An antibody Fv against a YolD-like protein from Paenibacillus

The target is a YolD-like family protein from Paenibacillus, possibly just one domain of it.

Target sequence: MTNMLRSQIEYWFNSKTLLTIKILNAKGKEESLHGRIISYEPESNNILFYEDDFKRVDNILLSEILNVETS

The site is a set of strands bearing the nonpolar side chains I38, L48, Y50 and V57, beside a loop of D52, D53 and F54 that leads into K55 and R56. The binder is an antibody Fv, with residues numbered sequentially along each chain. Its residues are marked heavy or light, and unmarked residues belong to the target.

Starting design: VH: QVQLQQSGAELAKPGASVNLSCKASGYIAKYYLIHWVKQRPGQGLEWIGYIIPDFDFTSYNQQFKDKATLTADKSSSTAYMQLSRLTYEDSSVYYCARLVIGSRDDDYVELVWGTGTTVTVSS VL: DVLMTQIPLSLPVSLGDQASISCRSSQNVVNSRGITFLEWYLQKPGQSPKLLIYKMSNRASGVPDRFSGSGSGTDFTLKISRVEAEDLGVYYCFQDTKYPYTFGSGTKLEIK

Co-folded model of the target and the binder:
């Protein structure tokens, strides 16, 4: 995991930026998630991501992230 | 029967502030949010906002943004709402309601209401 | 803001009757994912509201099967197939799909 991605994630977490995160799930399929980073624990290599459209908290491993775009 | 326990009735003067509390009993392993809702006597219900206590993440009805402040104490499982600059229009019953939020693998929904707190603003 | 209009405001019934309560929104209540979060609550006199239906048509845990919800877009309906005394009170629809979240004005279910 690059330091640049970690720095950007910390920025988006602190600013509560609305994001689209593309991940590669355990089944090898791409998923796009739309929401905000509400928790970032650097030592745990994950974020918690809140999607209001589903009223759902997603646990995302940093290793699952393929792409992040601002909405 | 799970029901959220809310603080007791408040009597306040115009211009004052009050703090309301909302405590969940029992253990919940899932994330949740706490809505706050206003009900004036003989009138309907108004959504004030919510907080996700584990993350101190809030969303407000813009109508209440300068009236209500939502906070939470994760260690005591207690959510709070401060109402500021009280007027007679703020006299109401205030409810909290807890919505258990889902995850990618679990679409469970549980919503329970609190007992309500009556706030009376009187000079 | 999404205005939720409930009809009727008062619904007198005899026990055992079927009851139907309508809630209409001023806007299409659907989010960008195609999901509608619309709930029905019952508030009995002197009590807090209690969840009956979530996401338009799902009964909450412990809610009898005589309650059913349906709808789409701007029109939502709660039906009670056989009204019992414990069903009396005020019913509210609530949309938590578009900010700010809004309640309907309420429908009082009462005995004729």
């Amino acid at each position: 995991m690059t330091n640049m991605l970690r720095s950007q994630i910390e920025y988006w977490f602190n600013s509560k930026t609305l994001l689209t995160i593309k991940i590669l799930n355990a089944k090898g399929k791409e998923e796009s998630l739309h929401g905000r980073i509400i928790s970032y624990e650097p030592e745990s290599n994950n974020i918690l991501f809140y999607e209001d459209d589903f009223k759902r908290v997603d646990n995302i491993l940093l290793s699952e992230i393929l792409n992040v775009e601002t909405s | 029967q799970v029901q959220l326990q809310q603080s007791g009735a408040e009597l306040a003067k115009p211009g004052a502030s009050v703090n309301l509390s909302c405590k969940a009993s029992g253990y919940i392993a899932k994330y949740y949010l706490i809505h706050w809702v206003k009900q004036r006597p003989g009138q309907g219900l108004e959504w004030i906002g919510y907080i996700i206590p584990d993350f101190d993440f809030t969303s407000y009805n813009q109508q209440f943004k300068d009236k209500a402040t939502l906070t939470a104490d994760k260690s005591s499982s207690t959510a709070y709402m401060q109402l500021s600059r009280l007027t007679y229009e703020d006299s109401s019953v205030y409810y909290c309601a807890r919505l258990v939020i889902g995850s990618r693998d679990d679409d469970y929904v549980e919503l329970v209401w609190g007992t309500g707190t009556t706030v009376t603003v009187s000079s | 803001d999404v205005l939720m209009t409930q009809i009727p405001l008062s619904l007198p019934v005899s026990l055992g009757d079927q009851a139907s309560i309508s809630c209409r929104s001023s806007q299409n209540v659907v989010n960008s994912r195609g999901i509608t979060f619309l709930e029905w609550y019952l508030q009995k006199p002197g009590q807090s509201p209690k969840l009956l239906i979530y996401k338009m048509s799902n009964r909450a845990s412990g809610v009898p099967d005589r309650f059913s919800g349906s709808g789409s877009g701007t029109d939502f309906t709660l039906k009670i197939s056989r009204v019992e005394a414990e069903d009396l009170g005020v019913y509210y629809c609530f949309q938590d799909t578009k900010y700010p979240y809004t309640f309907g004005s309420g429908t009082k279910l009462e005995i004729k």

Initially the heavy chain covers the strands and the light chain holds the loop. All structures and effects on binding here are computed, not measured.

1. Light D96->S + light Y101->D comes out behind the starting design in the prediction. Light S96 keeps a backbone hydrogen bond to K55 but loses the salt bridge. Light D101 supplies a salt bridge to K55 instead, giving up the tyrosine's hydrogen bonds to D52 and K55. Relocating the charge apparently does not replace the original network.

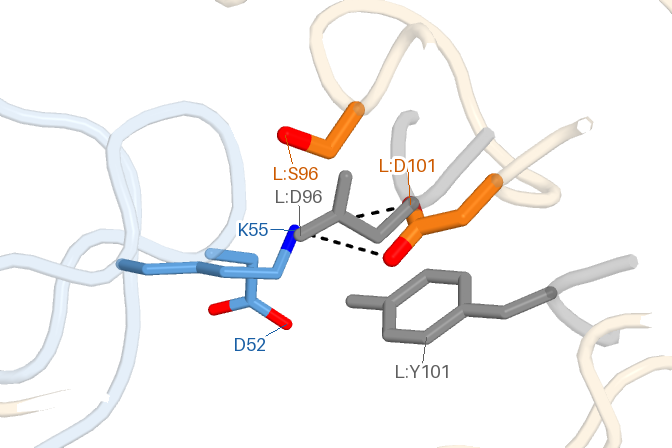
Light D96->S + light Y101->D near D52 and K55, with old side chains gray, new ones orange and target residues blue. These views use one predicted model apiece and draw its polar contacts as dashes; the text follows the consensus of the predictions, so the two can differ.

2. Heavy F57->Y + light F37->Y leaves predicted affinity about level. Heavy Y57 still lies against K16, R36 and I38 and now reaches Y50. Light Y37 gains a hydrogen bond to the F54 backbone but loses contact with D53. The added hydroxyls bring no net benefit, and the starting design stays.

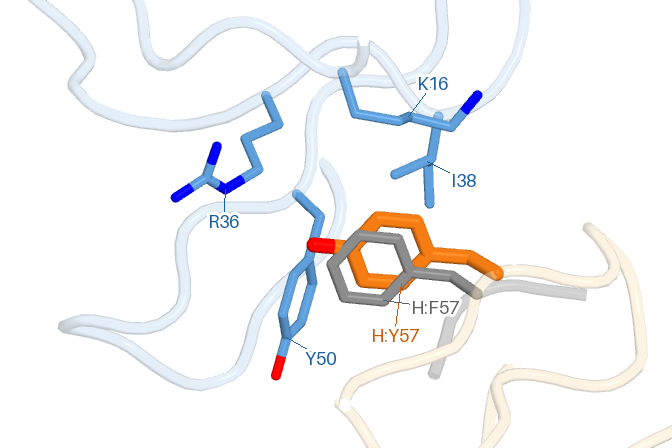
Heavy F57->Y with K16, R36, I38 and Y50.

3. Heavy F55->T + light I35->T is expected to enhance affinity. Heavy T55 keeps I38 and S39 while releasing L48, and light T35 leaves F54 and only grazes D53. Elsewhere, heavy T58 gains hydrogen bonds to K16 and heavy Y108 meets K55. Smaller side chains may let the loops settle closer, though neither mutation can be credited alone. Both carry forward into the best design so far.

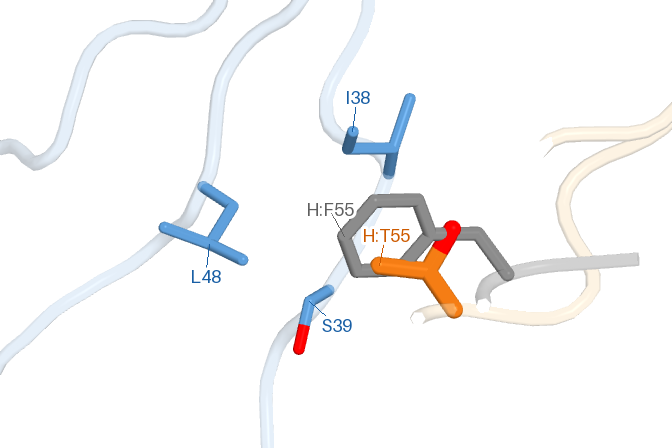
Heavy F55->T with I38, S39 and L48.

4. With heavy G102->P + heavy S103->T, the modelled interaction gets much weaker. Heavy G102, in CDR-H3, pairs its backbone with those of K55 and V57. Proline, which has no amide hydrogen, keeps only the pairing with V57, and heavy Y108 loses K55. Heavy T103 skims R56 and V57 as the serine did, so proline is the likelier cause.

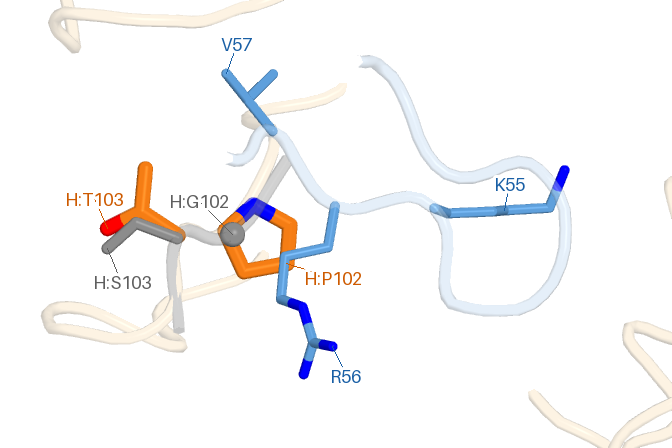
Heavy G102->P + heavy S103->T with K55, R56 and V57.

5. Heavy G102->P + light R33->K falls far behind in the prediction. This time the proline makes no backbone hydrogen bonds to K55 or V57. Light K33 stays against D53 and F54 but lacks arginine's salt bridge to E51 and hydrogen bond to the target's S32 backbone. Heavy R104 picks up E51, evidently without making up the loss.

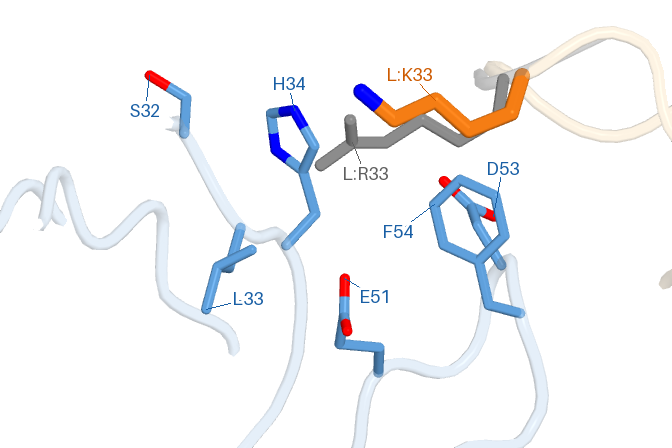
Light R33->K with target residues including S32, E51, D53 and F54.

6. Heavy I28->T + heavy G102->P is expected to reduce affinity. Neither residue at heavy 28, in CDR-H1, has a lasting contact with the target. The proline loses the backbone pairing and merely brushes N59, while heavy T58 drops a hydrogen bond to K16. With its partner mutation outside the interface, suspicion again falls on proline.

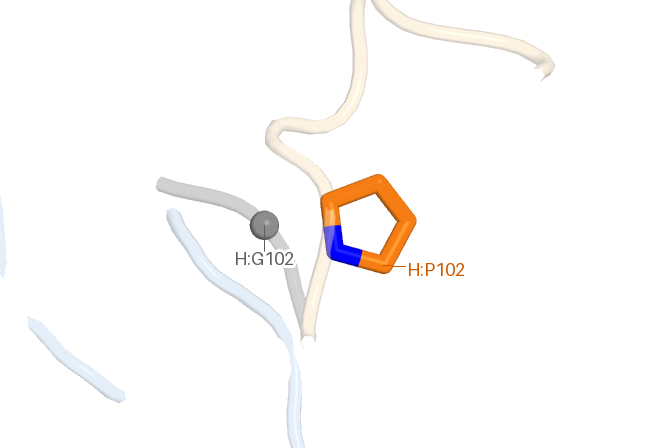
Heavy G102->P, with the previous binder overlaid on the new pose and no target residue near enough to draw.

7. Heavy G102->Y + light Y99->K makes the modelled interaction much weaker. The bulky heavy Y102 has only glancing contact with K55 and R56, without backbone pairing, and heavy T58 lets go of K16. Light K99 forms a salt bridge with D52, where the tyrosine had rested, but that favorable charge pair does not rescue the combination.

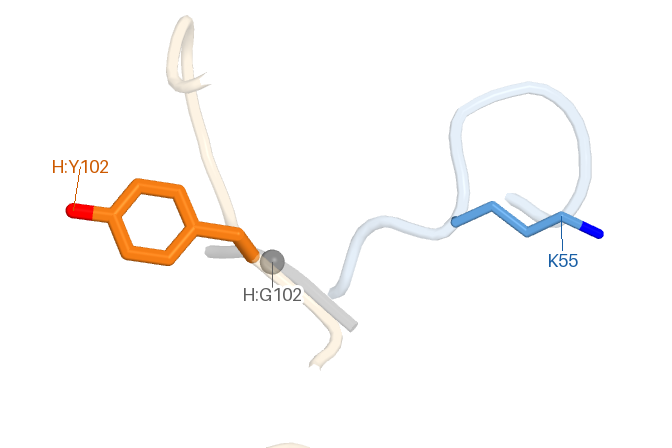
Heavy G102->Y beside K55.

8. Heavy G102->K + light Y99->G comes out far behind in the prediction. Heavy K102 preserves the backbone pairing and lies against R56, although this brings positive side chains together. Light G99 has nothing to lay against D52, and heavy Y108 loses K55. Backbone pairing alone is evidently not enough.

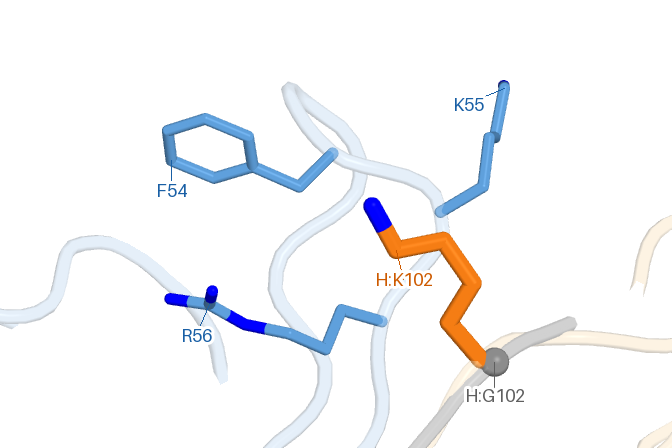
Heavy G102->K with F54, K55 and R56.

9. Heavy G102->N + heavy R104->F is expected to reduce affinity. The asparagine loses the backbone pairing and only grazes N59. Heavy R104 had formed salt bridges with E31 and D58, despite sitting near the like charge of R56, whereas phenylalanine rests against I23 and D58. Either loss of polar contacts could account for the decline.

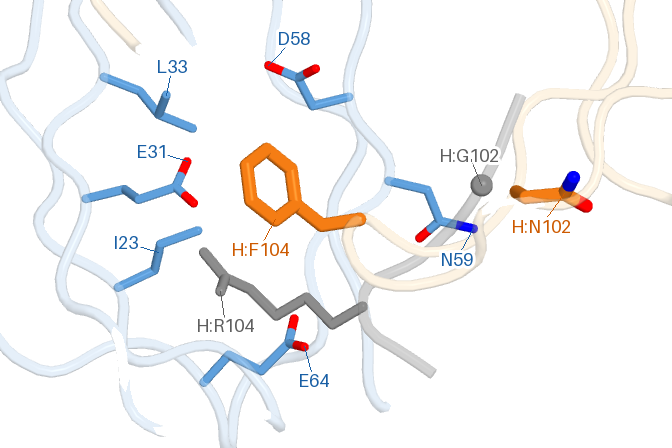
Heavy R104->F + heavy G102->N near I23, E31, D58 and N59, with the previous binder overlaid on the new pose.

10. Heavy R104->A + light D96->A leaves the modelled interaction essentially unchanged in strength. The salt bridges at both positions vanish, and the Fv adopts a different pose, with heavy A104 against the target's L33 and D58 and the light A96 backbone hydrogen-bonded to R56. Because the pose changes, this says little about those charges' worth in the original arrangement. Neither alanine is kept.

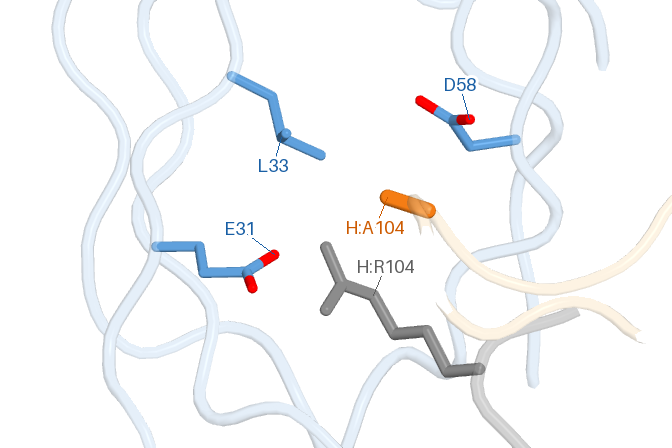
Heavy R104->A with the target's E31, L33 and D58, the previous binder overlaid on the new pose.

11. Heavy G102->S + light Y101->F is expected to reduce affinity sharply. The serine retains the backbone pairing and even adds a hydrogen bond to the K55 backbone. Light F101, lacking a hydroxyl, loses the hydrogen bonds to D52 and K55, and heavy Y108 also leaves K55. The cost may lie in the missing hydroxyl, or in even a small side chain being awkward at heavy 102.

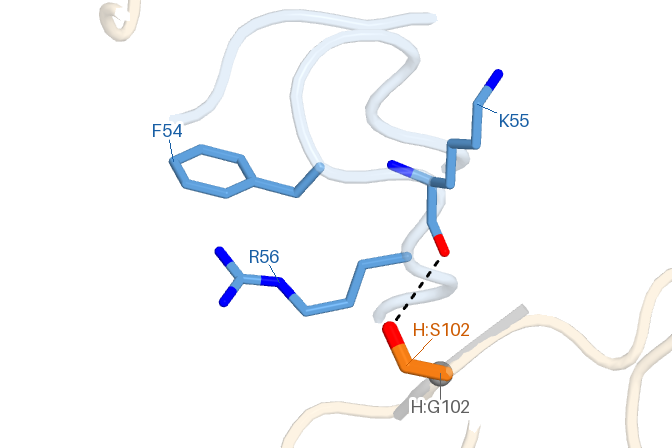
Heavy G102->S with F54, K55 and R56.

12. With heavy Y31->R + heavy I52->Y, the modelled interaction gets far weaker. Heavy R31 touches L48 and V57 as the tyrosine did, and heavy Y52 adds L48 to its contact with I38. These contacts do not explain the drop. Placing a charge against nonpolar side chains, or crowding them with a larger ring, are plausible causes.

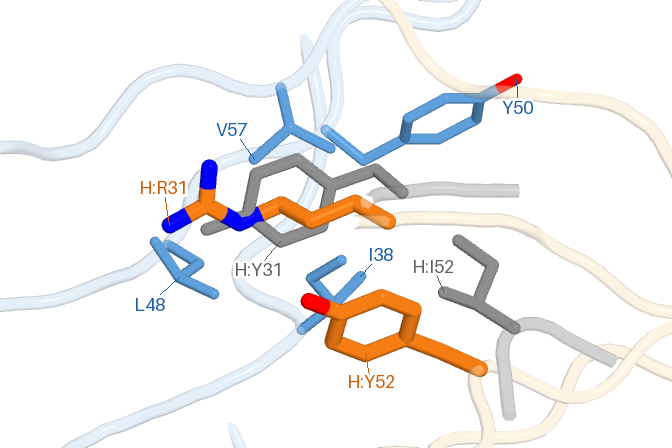
Heavy Y31->R + heavy I52->Y with I38, L48, Y50 and V57.

13. Heavy L33->M + heavy S103->T comes out ahead in the prediction. The leucine hardly reached the target's Y50, whereas the longer, flexible methionine settles against it. Heavy T103 still only skims R56 and V57, which suggests, without proving, that methionine supplies the gain. Light R33 loses its salt bridge to E51 and light Y101 its hydrogen bond to K55, yet this becomes the best design so far, with both mutations retained.

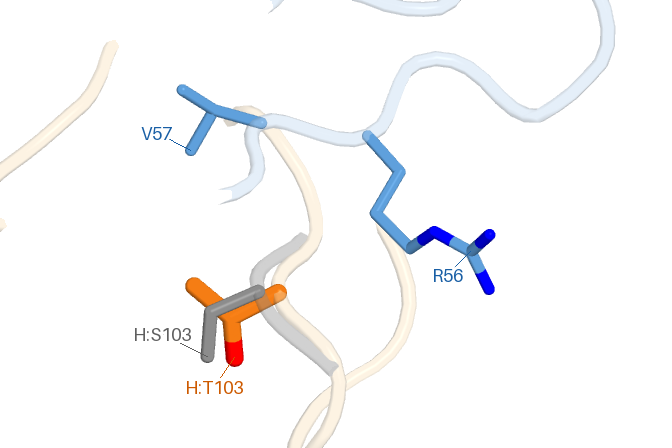
Heavy S103->T with R56 and V57.

14. Heavy F57->P + heavy I101->V is expected to reduce affinity greatly. Heavy V101 keeps isoleucine's contacts with Y50, R56 and V57. Heavy P57 retains I38 but loses K16, while its neighbors heavy T58 and heavy T55 lose K16 and S39 respectively. Proline probably removes a useful aromatic surface and distorts CDR-H2.

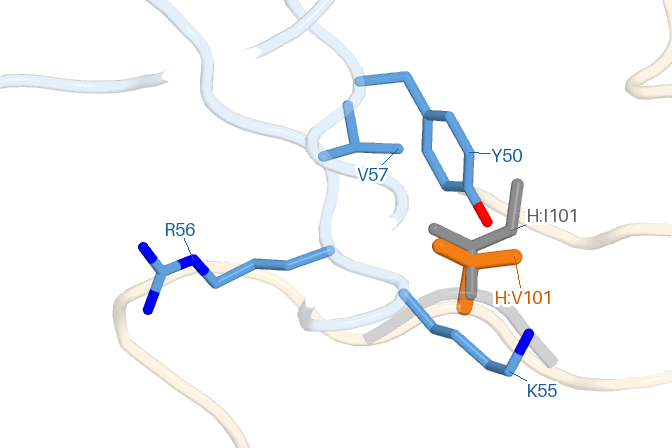
Heavy I101->V with Y50, K55, R56 and V57.

15. Light D96->T + light Y99->F ends up far behind in the prediction. The pose changes, with light T96 hydrogen-bonding to R56 in place of the salt bridge to K55. Light F99 cannot make tyrosine's hydrogen bond to D52 and lies against K55 instead. Together, the lost carboxylate and hydroxyl may have helped hold the target loop in register.

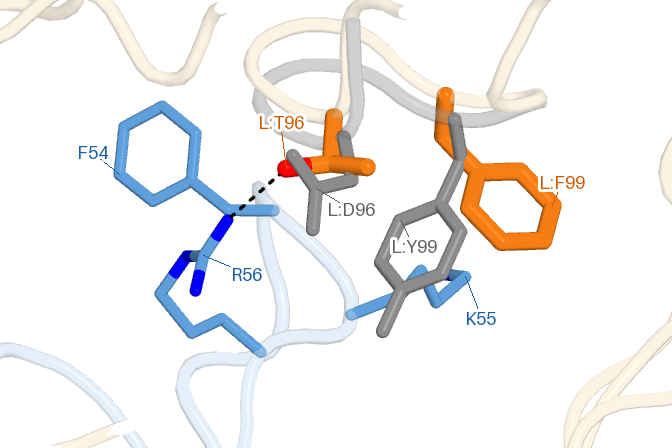
Light Y99->F + light D96->T with F54, K55 and R56, the previous binder overlaid on the new pose.

16. Heavy I101->L + heavy Y108->R weakens the modelled interaction. The leucine keeps Y50 and V57 but trades R56 for K55, and heavy R104 loses its salt bridge to E31. Heavy R108 finds no stable contact where tyrosine had lain against K55, perhaps because the lysine repels it.

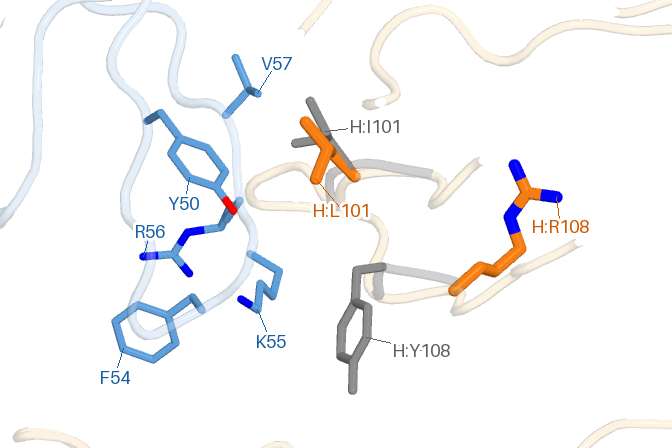
Heavy I101->L + heavy Y108->R with Y50, F54, K55, R56 and V57.

17. Heavy R104->N + light N31->G is expected to reduce affinity. Neither new residue holds on to the target. The short, neutral asparagine gives up the salt bridges to E31 and D58, and the glycine gives up the contact with D53 and the hydrogen bond to its backbone. Nothing replaces them, which probably explains the result.

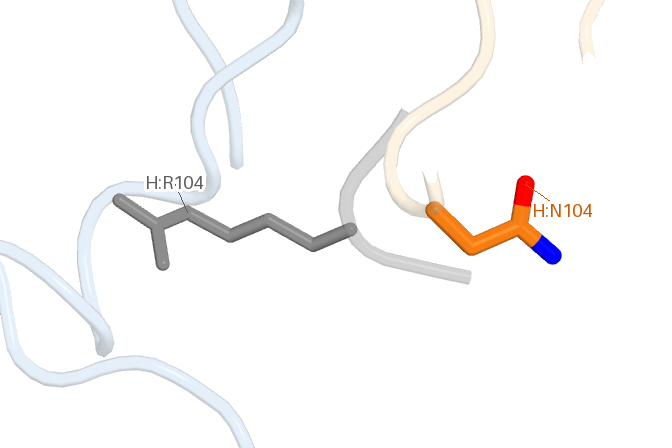
Heavy R104->N, with the previous binder overlaid on the new pose and no target residue near enough to draw.

18. Heavy D54->G + light D96->Q comes out far behind in the prediction. Heavy D54 had only brushed L48, but light D96 held K55 through a salt bridge and a backbone hydrogen bond. Neither replacement makes a lasting contact, and the pose changes. Losing the grip on K55 may contribute, as may a more flexible CDR-H2.

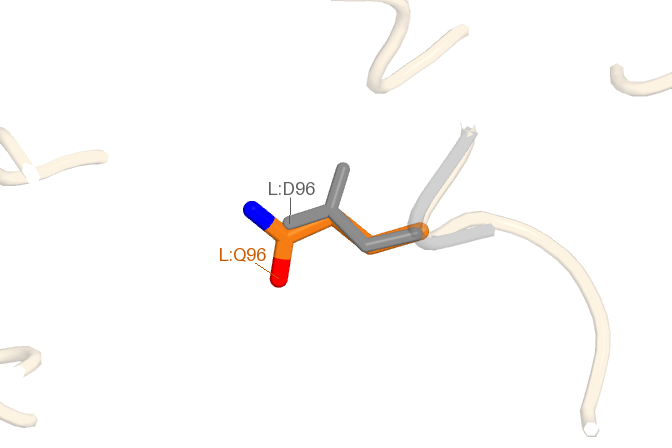
Light D96->Q, with the previous binder overlaid on the new pose and no target residue near enough to draw.

The best design overall is that of trial 13, carrying heavy L33->M + heavy F55->T + heavy S103->T + light I35->T. It is far ahead of the starting design in the prediction, and its interface is modelled with confidence.

Final design: VH: QVQLQQSGAELAKPGASVNLSCKASGYIAKYYMIHWVKQRPGQGLEWIGYIIPDTDFTSYNQQFKDKATLTADKSSSTAYMQLSRLTYEDSSVYYCARLVIGTRDDDYVELVWGTGTTVTVSS VL: DVLMTQIPLSLPVSLGDQASISCRSSQNVVNSRGTTFLEWYLQKPGQSPKLLIYKMSNRASGVPDRFSGSGSGTDFTLKISRVEAEDLGVYYCFQDTKYPYTFGSGTKLEIK

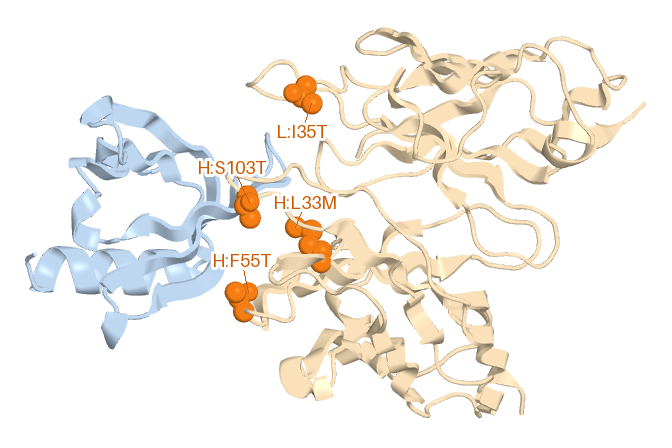
The final complex, with the target pale blue, the binder pale orange and side chains that differ from the start as orange spheres.

Because mutations came in pairs, what this target wants at any one position is an inference. On the strands, the predictions favor well-fitted, uncharged side chains: heavy Y31 against L48 and V57, heavy M33 and heavy I101 against Y50, a small heavy T55 at I38 and S39, and an aromatic at heavy 57 beside heavy T58, which hydrogen-bonds to K16. They favor glycine at heavy 102, paired with the K55 and V57 backbone, since every design that replaces it falls behind.

Around the target loop, the predictions favor polar partners: light D96 for K55, light N31 and light S32 for D53, and tyrosines at light 99 and light 101. Light F37 and heavy Y108 flank K55, and heavy R104 suits E31 and D58. Designs replacing light D96 or heavy R104 do no better than draw level, and then in another pose. The predictions argue against proline at heavy 57 or heavy 102, positive charge at heavy 31 or heavy 108, and removing the tyrosine hydroxyls near D52.